Side-chain replacements in a minibinder directed at restriction endonuclease subunit S

A phenylalanine, flanked on its helix by leucines and arginines, marked the site addressed on the target, restriction endonuclease subunit S from Pseudomonadota. The binder was a helical protein of 80 residues. Nothing was assayed: all structures and effects on binding were computed.

Target sequence: MIIPPTWMWRSVSELSAKVTDGVHKKPTYIDNGVPFLTVGNLTAGPGIDFSTTRFVSEDDHAEYCKRTYPERDDILVTKDGTLGVVRRIETDQPFSIFVSLALVKLVDKRQSPYVSLALASPHLQIQMKGVGTGLQHIHLTDLRKDLLPLPPLDEQAEIVRRVESLFAFADRLEARLQTAQSATERLTPALLAKAFRGELVPQDPNDEPASELLRRLQQDAPSSSTRRGRKSAA

Starting binder sequence: SELERIARDAERELREEFRLDISLEDWLRLVAGRPASIAFVLPAQRAGVRLSDETLRQWGGPPSPAMQELVDYAERRARS

Here is the predicted structure of the unmutated complex.
Amino acid sequence: MIIPPTWMWRSVSELSAKVTDGVHKKPTYIDNGVPFLTVGNLTAGPGIDFSTTRFVSEDDHAEYCKRTYPERDDILVTKDGTLGVVRRIETDQPFSIFVSLALVKLVDKRQSPYVSLALASPHLQIQMKGVGTGLQHIHLTDLRKDLLPLPPLDEQAEIVRRVESLFAFADRLEARLQTAQSATERLTPALLAKAFRGELVPQDPNDEPASELLRRLQQDAPSSSTRRGRKSAA
Amino acid sequence: SELERIARDAERELREEFRLDISLEDWLRLVAGRPASIAFVLPAQRAGVRLSDETLRQWGGPPSPAMQELVDYAERRARS
Repeated sequence: MIIPPTWMWRSVSELSAKVTDGVHKKPTYIDNGVPFLTVGNLTAGPGIDFSTTRFVSEDDHAEYCKRTYPERDDILVTKDGTLGVVRRIETDQPFSIFVSLALVKLVDKRQSPYVSLALASPHLQIQMKGVGTGLQHIHLTDLRKDLLPLPPLDEQAEIVRRVESLFAFADRLEARLQTAQSATERLTPALLAKAFRGELVPQDPNDEPASELLRRLQQDAPSSSTRRGRKSAA
Repeated sequence: SELERIARDAERELREEFRLDISLEDWLRLVAGRPASIAFVLPAQRAGVRLSDETLRQWGGPPSPAMQELVDYAERRARS
């Protein structure tokens, strides 16, 4: 991949104060305590899912933190099971992690939004997982060597903002398309059936003009999507 | 049509708000496949480098059903 002249190739190791993984043995779980994360907590949704964690004692958590201490703006990467899932830590809530999760702790945490985005990109995913579907694990020694294109910090912030705005734009566009599609699907068969039976002829001089009927048809839609954020302006 | 207005609005926004030199259909495929790949489209454009069609295919994926209608419309319009 070609990068701009003001950009540099940097390894994960060069950017990181530490690259580790979590607890190597099955912990003692308790009913209430400090959340303990595994791969499932990263794969359940778009972020880190704390609603289904198991828990460890505060004493065990303190012991685990001597080697691996997750903090805000550290980056988690799944290295076993579902490989290469990347999550930036966006909470101050304490937690510990299992060995199936790698922790990337950057020297400069201001770079975390960009670095997490870059690690999730196809270019880095190929480096982490290789070509094909046969890789069983991502080794920490390989993760540390992965190269990412690094812009100046101001440009990193600009890229993150633009990418997040583009994701939001895609979501708005999909919602608008689903609304338009659903309105057309619901009313077109009914309208055609009425036309065949001659039922569209107005019965009252004050009846709704055809333009208003068409507008109403476009707004009245069942959706096959679970999206619930659309707002109809009536 | 409503689909035509949506496509035109989206193309304008991509060009004017985001300053992306990419077709609507290619962008929709990137978003569906590997949306984080957009982080590398921006530096390629600043370097004056076009991403190859093969790279766009590898990074892209199948759009959702709603988005696929828009892709199909945009491709038909481009061929007219």

Binder helices 1, 2 and 5 lay against target Phe169 and its neighbours Leu166, Ala170, Leu173 and Leu177, while acidic side chains on helix 1 paired with target Arg172 and Arg176. Binder helix 3 reached across to target Met1, Trp7, Ser121 and Pro122. Each mutant was built on and compared with the baseline, the best design up to that point.

Per the model, binding after F40L moved neither up nor down. On binder helix 3, leucine kept the phenylalanine's contacts with target Met1, Ser121 and Pro149 and gave up Ala118, suggesting that the aromatic ring was dispensable.

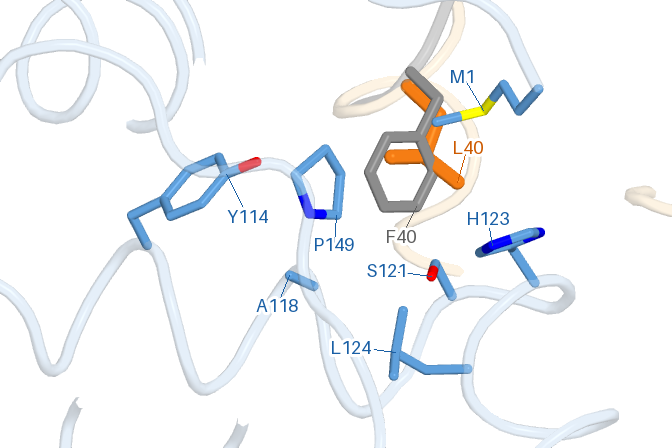
F40L near target Met1, Ser121 and Pro149, with the old side chain in gray, the new in orange and target residues in blue. These views use one predicted model apiece and draw its polar contacts as dashes; a bond that most other predictions lack is treated as absent in the text.

Following W27Y and A36F, predicted binding was essentially unaltered. Tyr27, on binder helix 2, lost the tryptophan's contact with target Leu173 but hydrogen-bonded to the backbone of Leu166 and Ala170. Binder Phe36 exchanged target Ala120 for Tyr114 and Ala118. Gains and losses may have cancelled.

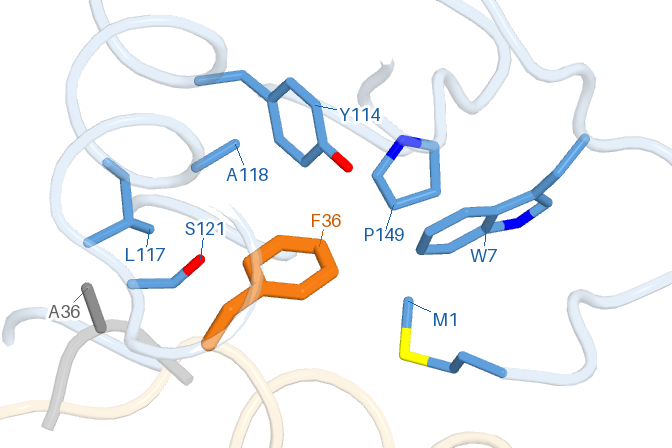
A36F beside target Tyr114, Ala118 and Ser121.

In silico, E13F did not appreciably alter affinity. This helix 1 position lost its salt bridge to target Arg172 but stayed against Phe169. The binder shifted and its Leu14 and Phe18 left Phe169, so the new ring may merely have displaced existing packing.

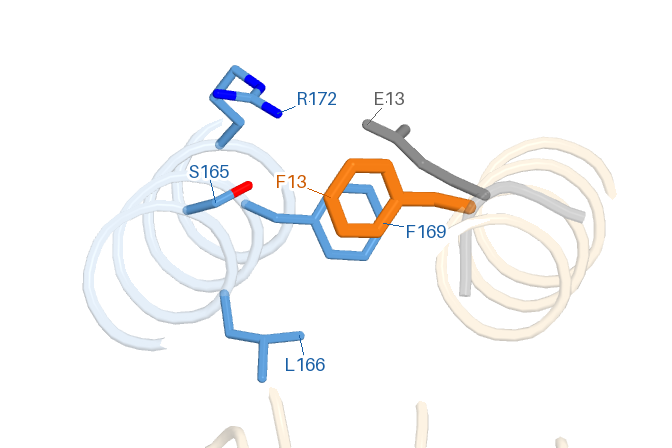
E13F near target Phe169 and Arg172, with the old binder laid onto the new pose.

What A66S, M67I and L70R did to predicted binding was weaken it severely. On binder helix 5, Ala66 had only grazed the target, whereas Met67 and Leu70 had covered target Leu173 and Leu177. The mutant could not be placed reliably, so a poor fit of charged arginine or branched isoleucine against those leucines remained a conjecture.

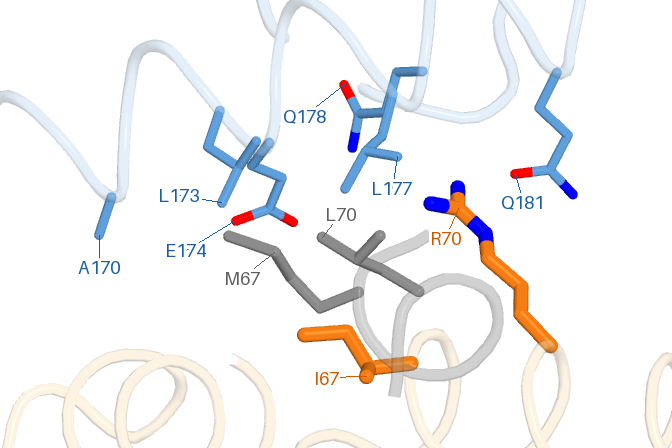
M67I and L70R laid onto the earlier pose, near target Leu173, Glu174 and Leu177.

Modelled binding after R34M, A39L and L70F moved downward. Binder Met34 and Phe70 kept their predecessors' partners, and Leu39 added target Tyr114 to Leu117. The pose shifted, however, and binder Ala10 and Met67 lost target Leu173, perhaps because added bulk disturbed the fit.

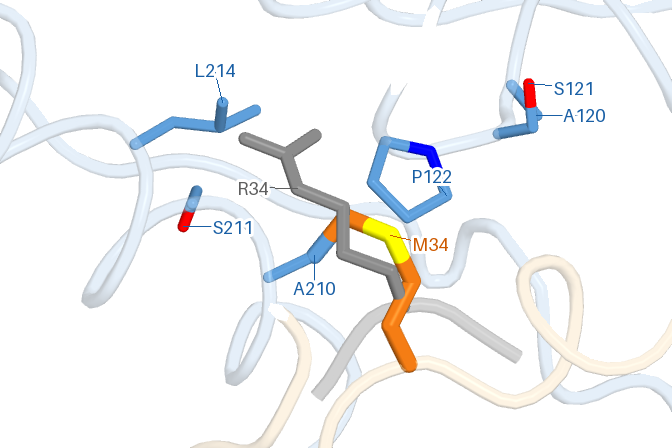
R34M near target Ser121 and Pro122, with the old binder laid onto the new pose.

Following L3I, F18V and W59Y, computed binding was greatly reduced, and no dependable complex emerged. Binder Leu3 had brushed target Leu177, and Trp59 had rested on target Pro122. Binder Phe18 had spanned target Ser165, Leu166 and Phe169, a surface valine may have been too short to cover, although its effect was not isolated.

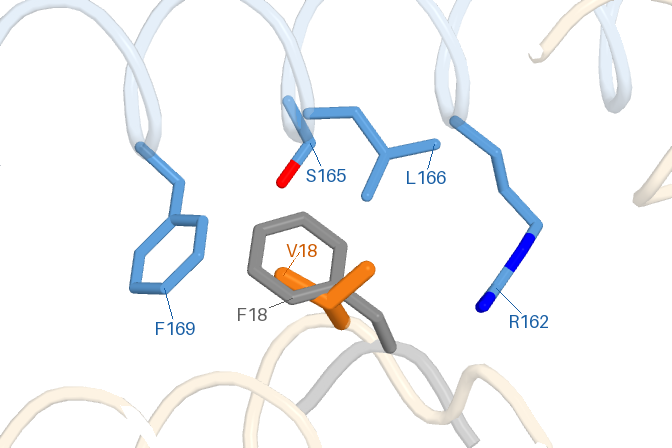
F18V beside target Arg162, Ser165, Leu166 and Phe169.

A47V was not expected to alter affinity. Neither side chain at this helix 3 position touched the target consistently. A shift in pose broke contacts with target Ile2 and Pro4, apparently at little cost.

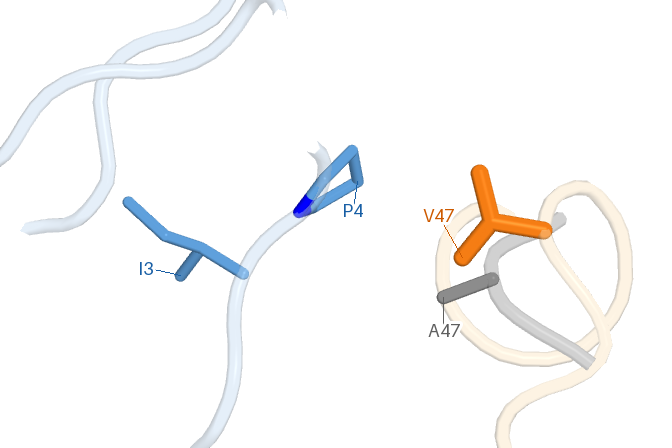
A47V near target Ile3 and Pro4.

The computed effect of A10R, L20K and L42N was to weaken binding sharply. Binder Ala10, Leu20 and Leu42 had lain against target Leu173, Leu166 and Arg162, respectively. Positive charges probably suited this greasy, arginine-bordered surface poorly, but there was no trustworthy pose to confirm it.

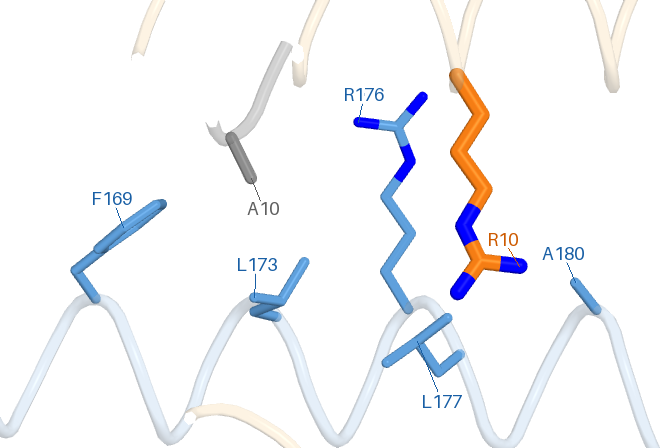
A10R laid onto the earlier pose, near target Phe169, Leu173 and Arg176.

Per the model, binding after L42F, R46Y and A47G stayed about level. On binder helix 3, position 42 let go of target Arg162, Gly47 made no lasting contact, and Tyr46 skimmed target Pro4 where arginine had formed a salt bridge with Glu155. An unfavourable approach between binder Arg46 and target Arg162 also vanished, possibly offsetting the losses.

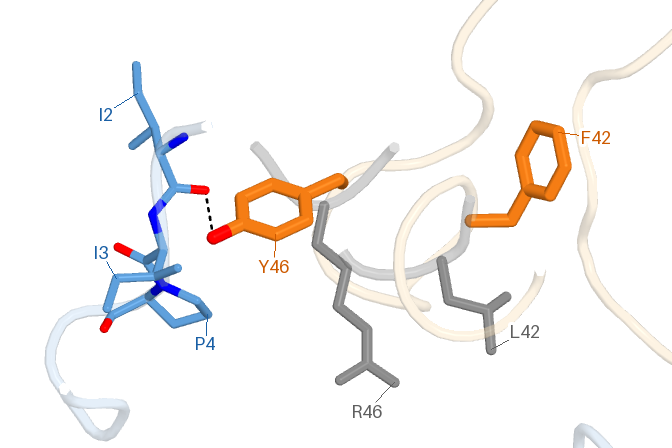
R46Y and L42F with target Ile2, Ile3 and Pro4, the old binder laid onto the new pose.

Following D9W, P43L and S64E, predicted binding was much the same, and the starting design remained the baseline. Binder Trp9 spread over target Phe169, Leu173 and Arg176, perhaps compensating for lost salt bridges to Arg172 and Arg176. Binder Leu43 kept target Trp7 but not Pro4, and Glu64 lacked the serine's hydrogen bond to target Glu174.

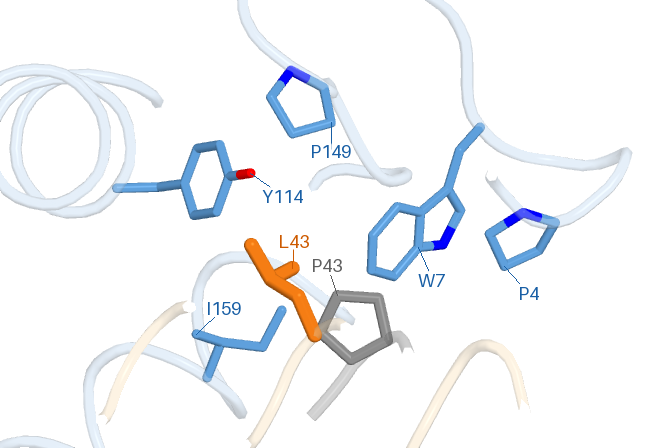
P43L near target Pro4 and Trp7.

In silico, W27F and P43I raised affinity, and both entered the baseline. Binder Phe27 held target Leu166, Phe169 and Ala170 while releasing Leu173. In a shifted pose, binder Ile43 reached target Trp7, Tyr114, Pro149 and Ile159, where proline had met only Pro4 and Trp7. Better filling of this hydrophobic cluster was plausible, but neither replacement was tested alone.

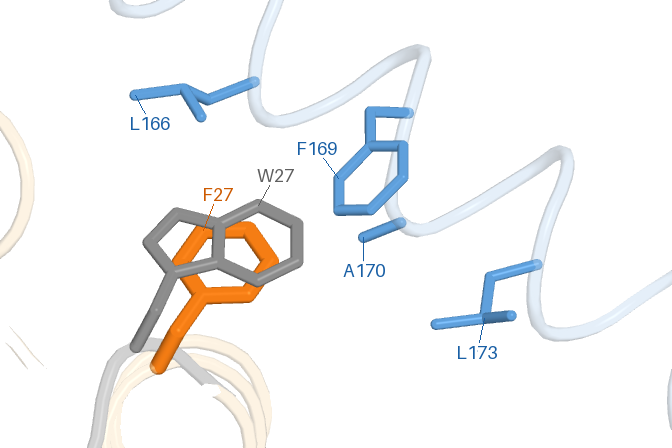
W27F against target Leu166, Phe169, Ala170 and Leu173.

What E2D, A36V and W59V did to modelled binding was weaken it. The shorter binder Asp2 lost the salt bridge to target Arg176. Binder Val36 added target Leu117, and Val59 still met target Pro122, though with a much smaller side chain. Binder Met67 also left target Leu173, so several causes were possible.

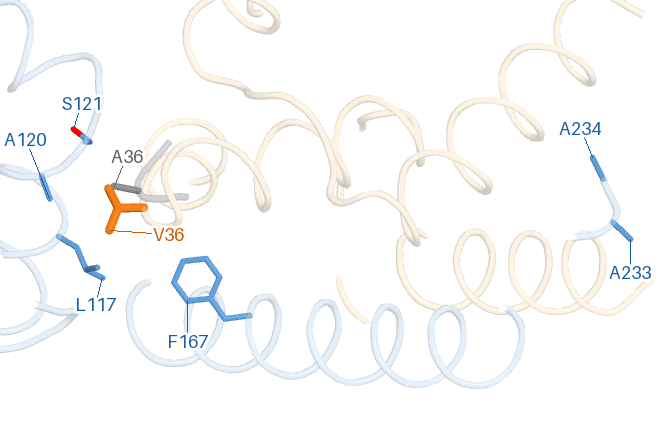
A36V beside target Leu117, Ala120 and Ser121.

Per the model, binding after F40Q moved strongly upward, and this mutant became the baseline. Binder Phe40 had touched target Met1 and His123. Glutamine kept both, added Ser121 and Pro122, and hydrogen-bonded to the His123 backbone. Since leucine had earlier made no difference here, the gain probably came from an amide able to satisfy polar groups on this target loop.

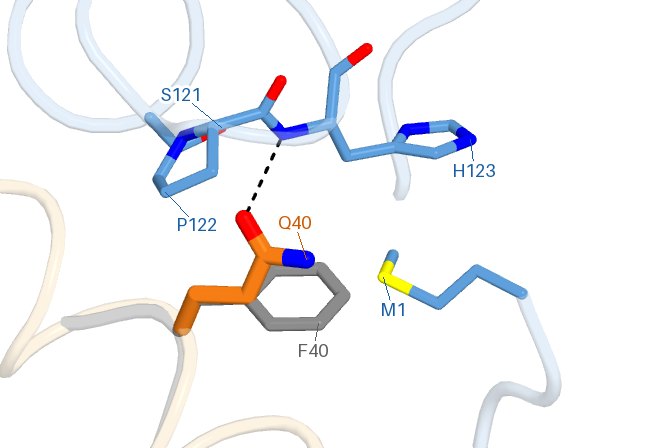
F40Q with target Met1, Ser121, Pro122 and His123.

Following R46M, predicted binding was reduced. Methionine lay along target Trp7, Glu155, Glu158 and Ile159 but could not form the salt bridge to Glu155, and binder Gln40 lost its hydrogen bond to target His123. The mutant carrying R46Y had tolerated losing that bridge, so either its value depended on the surroundings or the change at Gln40 mattered more.

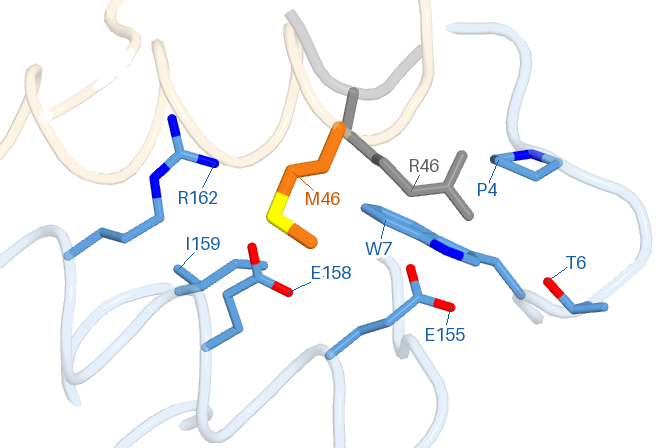
R46M near target Trp7, Glu155, Glu158 and Ile159.

In silico, V31L, S37V and I43E left affinity about as it was. Binder Leu31 retained target Phe167 and Ala170, and Val37 settled onto target Pro122. Binder Glu43 stayed against target Trp7 and hydrogen-bonded to Tyr114, which may have paid for placing a charge among hydrophobic neighbours.

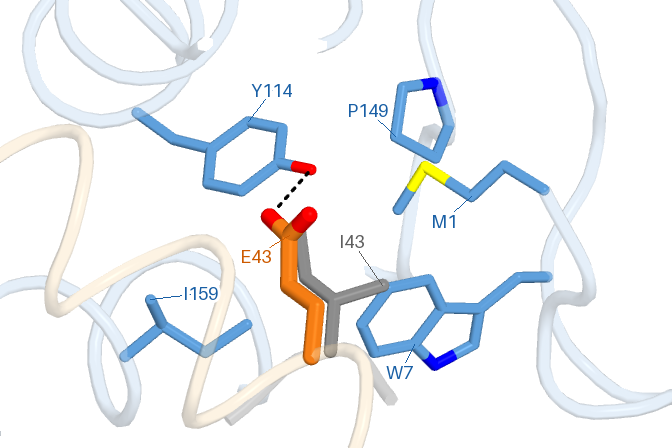
I43E beside target Met1, Trp7 and Tyr114.

The predicted effect of E2Q and A36W was to weaken binding. Binder Gln2 touched target Ala180 instead of pairing with Arg176. Binder Trp36 made broad contact, including target Tyr114, Leu117 and Pro122, but binder Ala39 lost Leu117 and Gln40 lost Pro122. The large ring may have crowded out its neighbours, though the missing salt bridge could also have contributed.

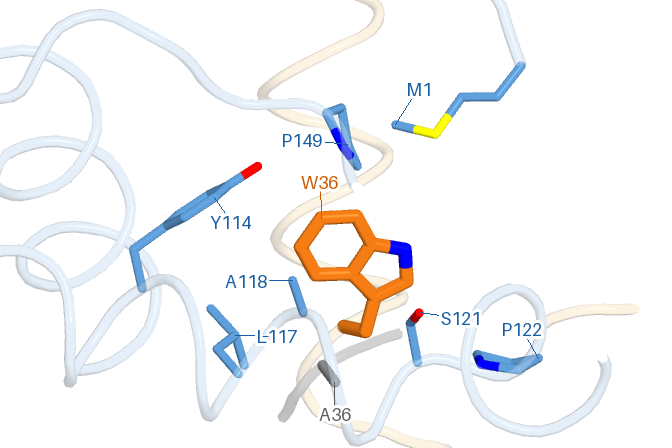
A36W among target Tyr114, Leu117, Ser121 and Pro122.

Modelled binding after F18H, R34G and P35Q moved upward, and all three joined the baseline. Binder His18 preserved the phenylalanine's contacts, including the backbone hydrogen bond to target Arg162. Binder Gly34 lightly met target Phe167, where arginine had lacked a steady partner, and Gln35 added target Val163 to Phe167. Binder Gln40 also gained a hydrogen bond to target Ser121. The start of helix 3 may have seated better, but no single replacement could be credited.

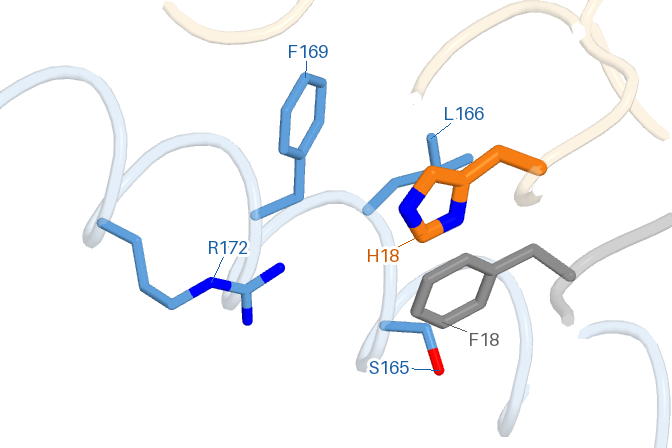
F18H against target Ser165, Leu166 and Phe169.

Following A10Y, I43F and R46K, computed binding was effectively unaltered, and the baseline stood. Binder Tyr10 extended to target Arg176, Phe43 added target Ala118, Pro149 and Ile159, and Lys46 paired with target Glu155 and Glu158. These gains may have been offset as binder Asp9 lost its salt bridge to target Arg176 and Met67 left target Leu173.

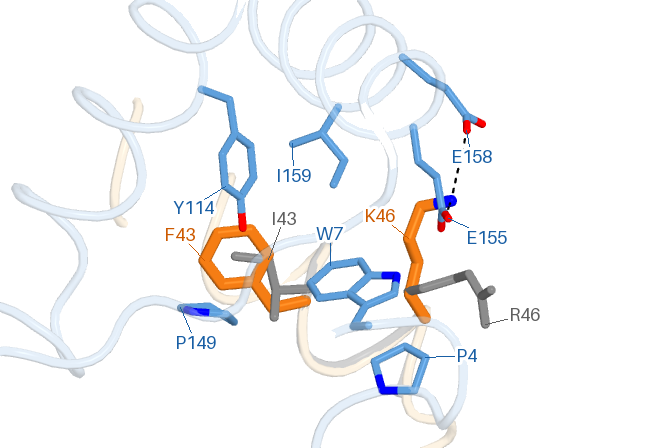
I43F and R46K near target Trp7, Tyr114, Glu155 and Glu158.

The best design overall carried F18H, W27F, R34G, P35Q, F40Q and P43I, and was predicted to bind far better than the start.

Final binder sequence: SELERIARDAERELREEHRLDISLEDFLRLVAGGQASIAQVLIAQRAGVRLSDETLRQWGGPPSPAMQELVDYAERRARS

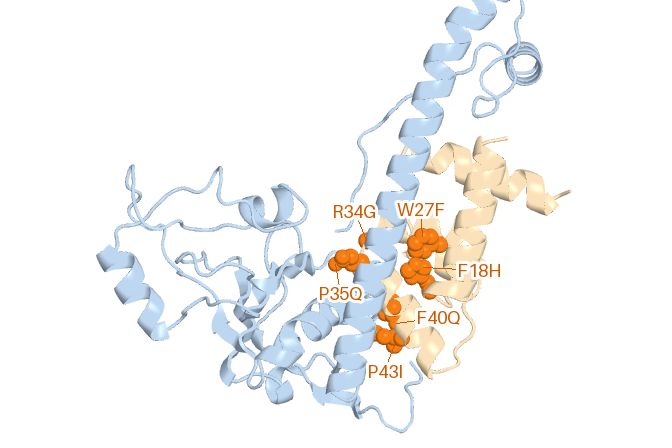
The final complex, with the target in pale blue, the binder in pale orange and side chains that differ from the start as orange spheres.

Taken together, the predictions favoured a binder that covered the target helix from Leu166 to Leu177 with nonpolar side chains, here Ala10, Leu14, Leu20, Phe27, Val31, Met67 and Leu70, joined by a ring, histidine or phenylalanine, at position 18. Acidic binder residues 2, 9 and 13 matched the bordering arginines, although their salt bridges could sometimes be exchanged for packing. On binder helix 3, the clearest preference was for glutamine at 40, hydrogen-bonding to the target's Ser121 to His123 loop. Position 43 accepted varied side chains against target Trp7 and Tyr114, while arginine or lysine at 46 suited target Glu155. Binder Phe27 with Ile43, and His18 with Gly34 and Gln35, were favoured as sets.

The predictions disfavoured methionine at binder position 46. They also went against combinations that put positive charge at 10, 20 or 70, shrank 18 or 59 to valine, or placed valine or tryptophan at 36 while replacing Glu2. Larger side chains often added contacts without improving predicted binding, particularly when other binder residues lost theirs in exchange.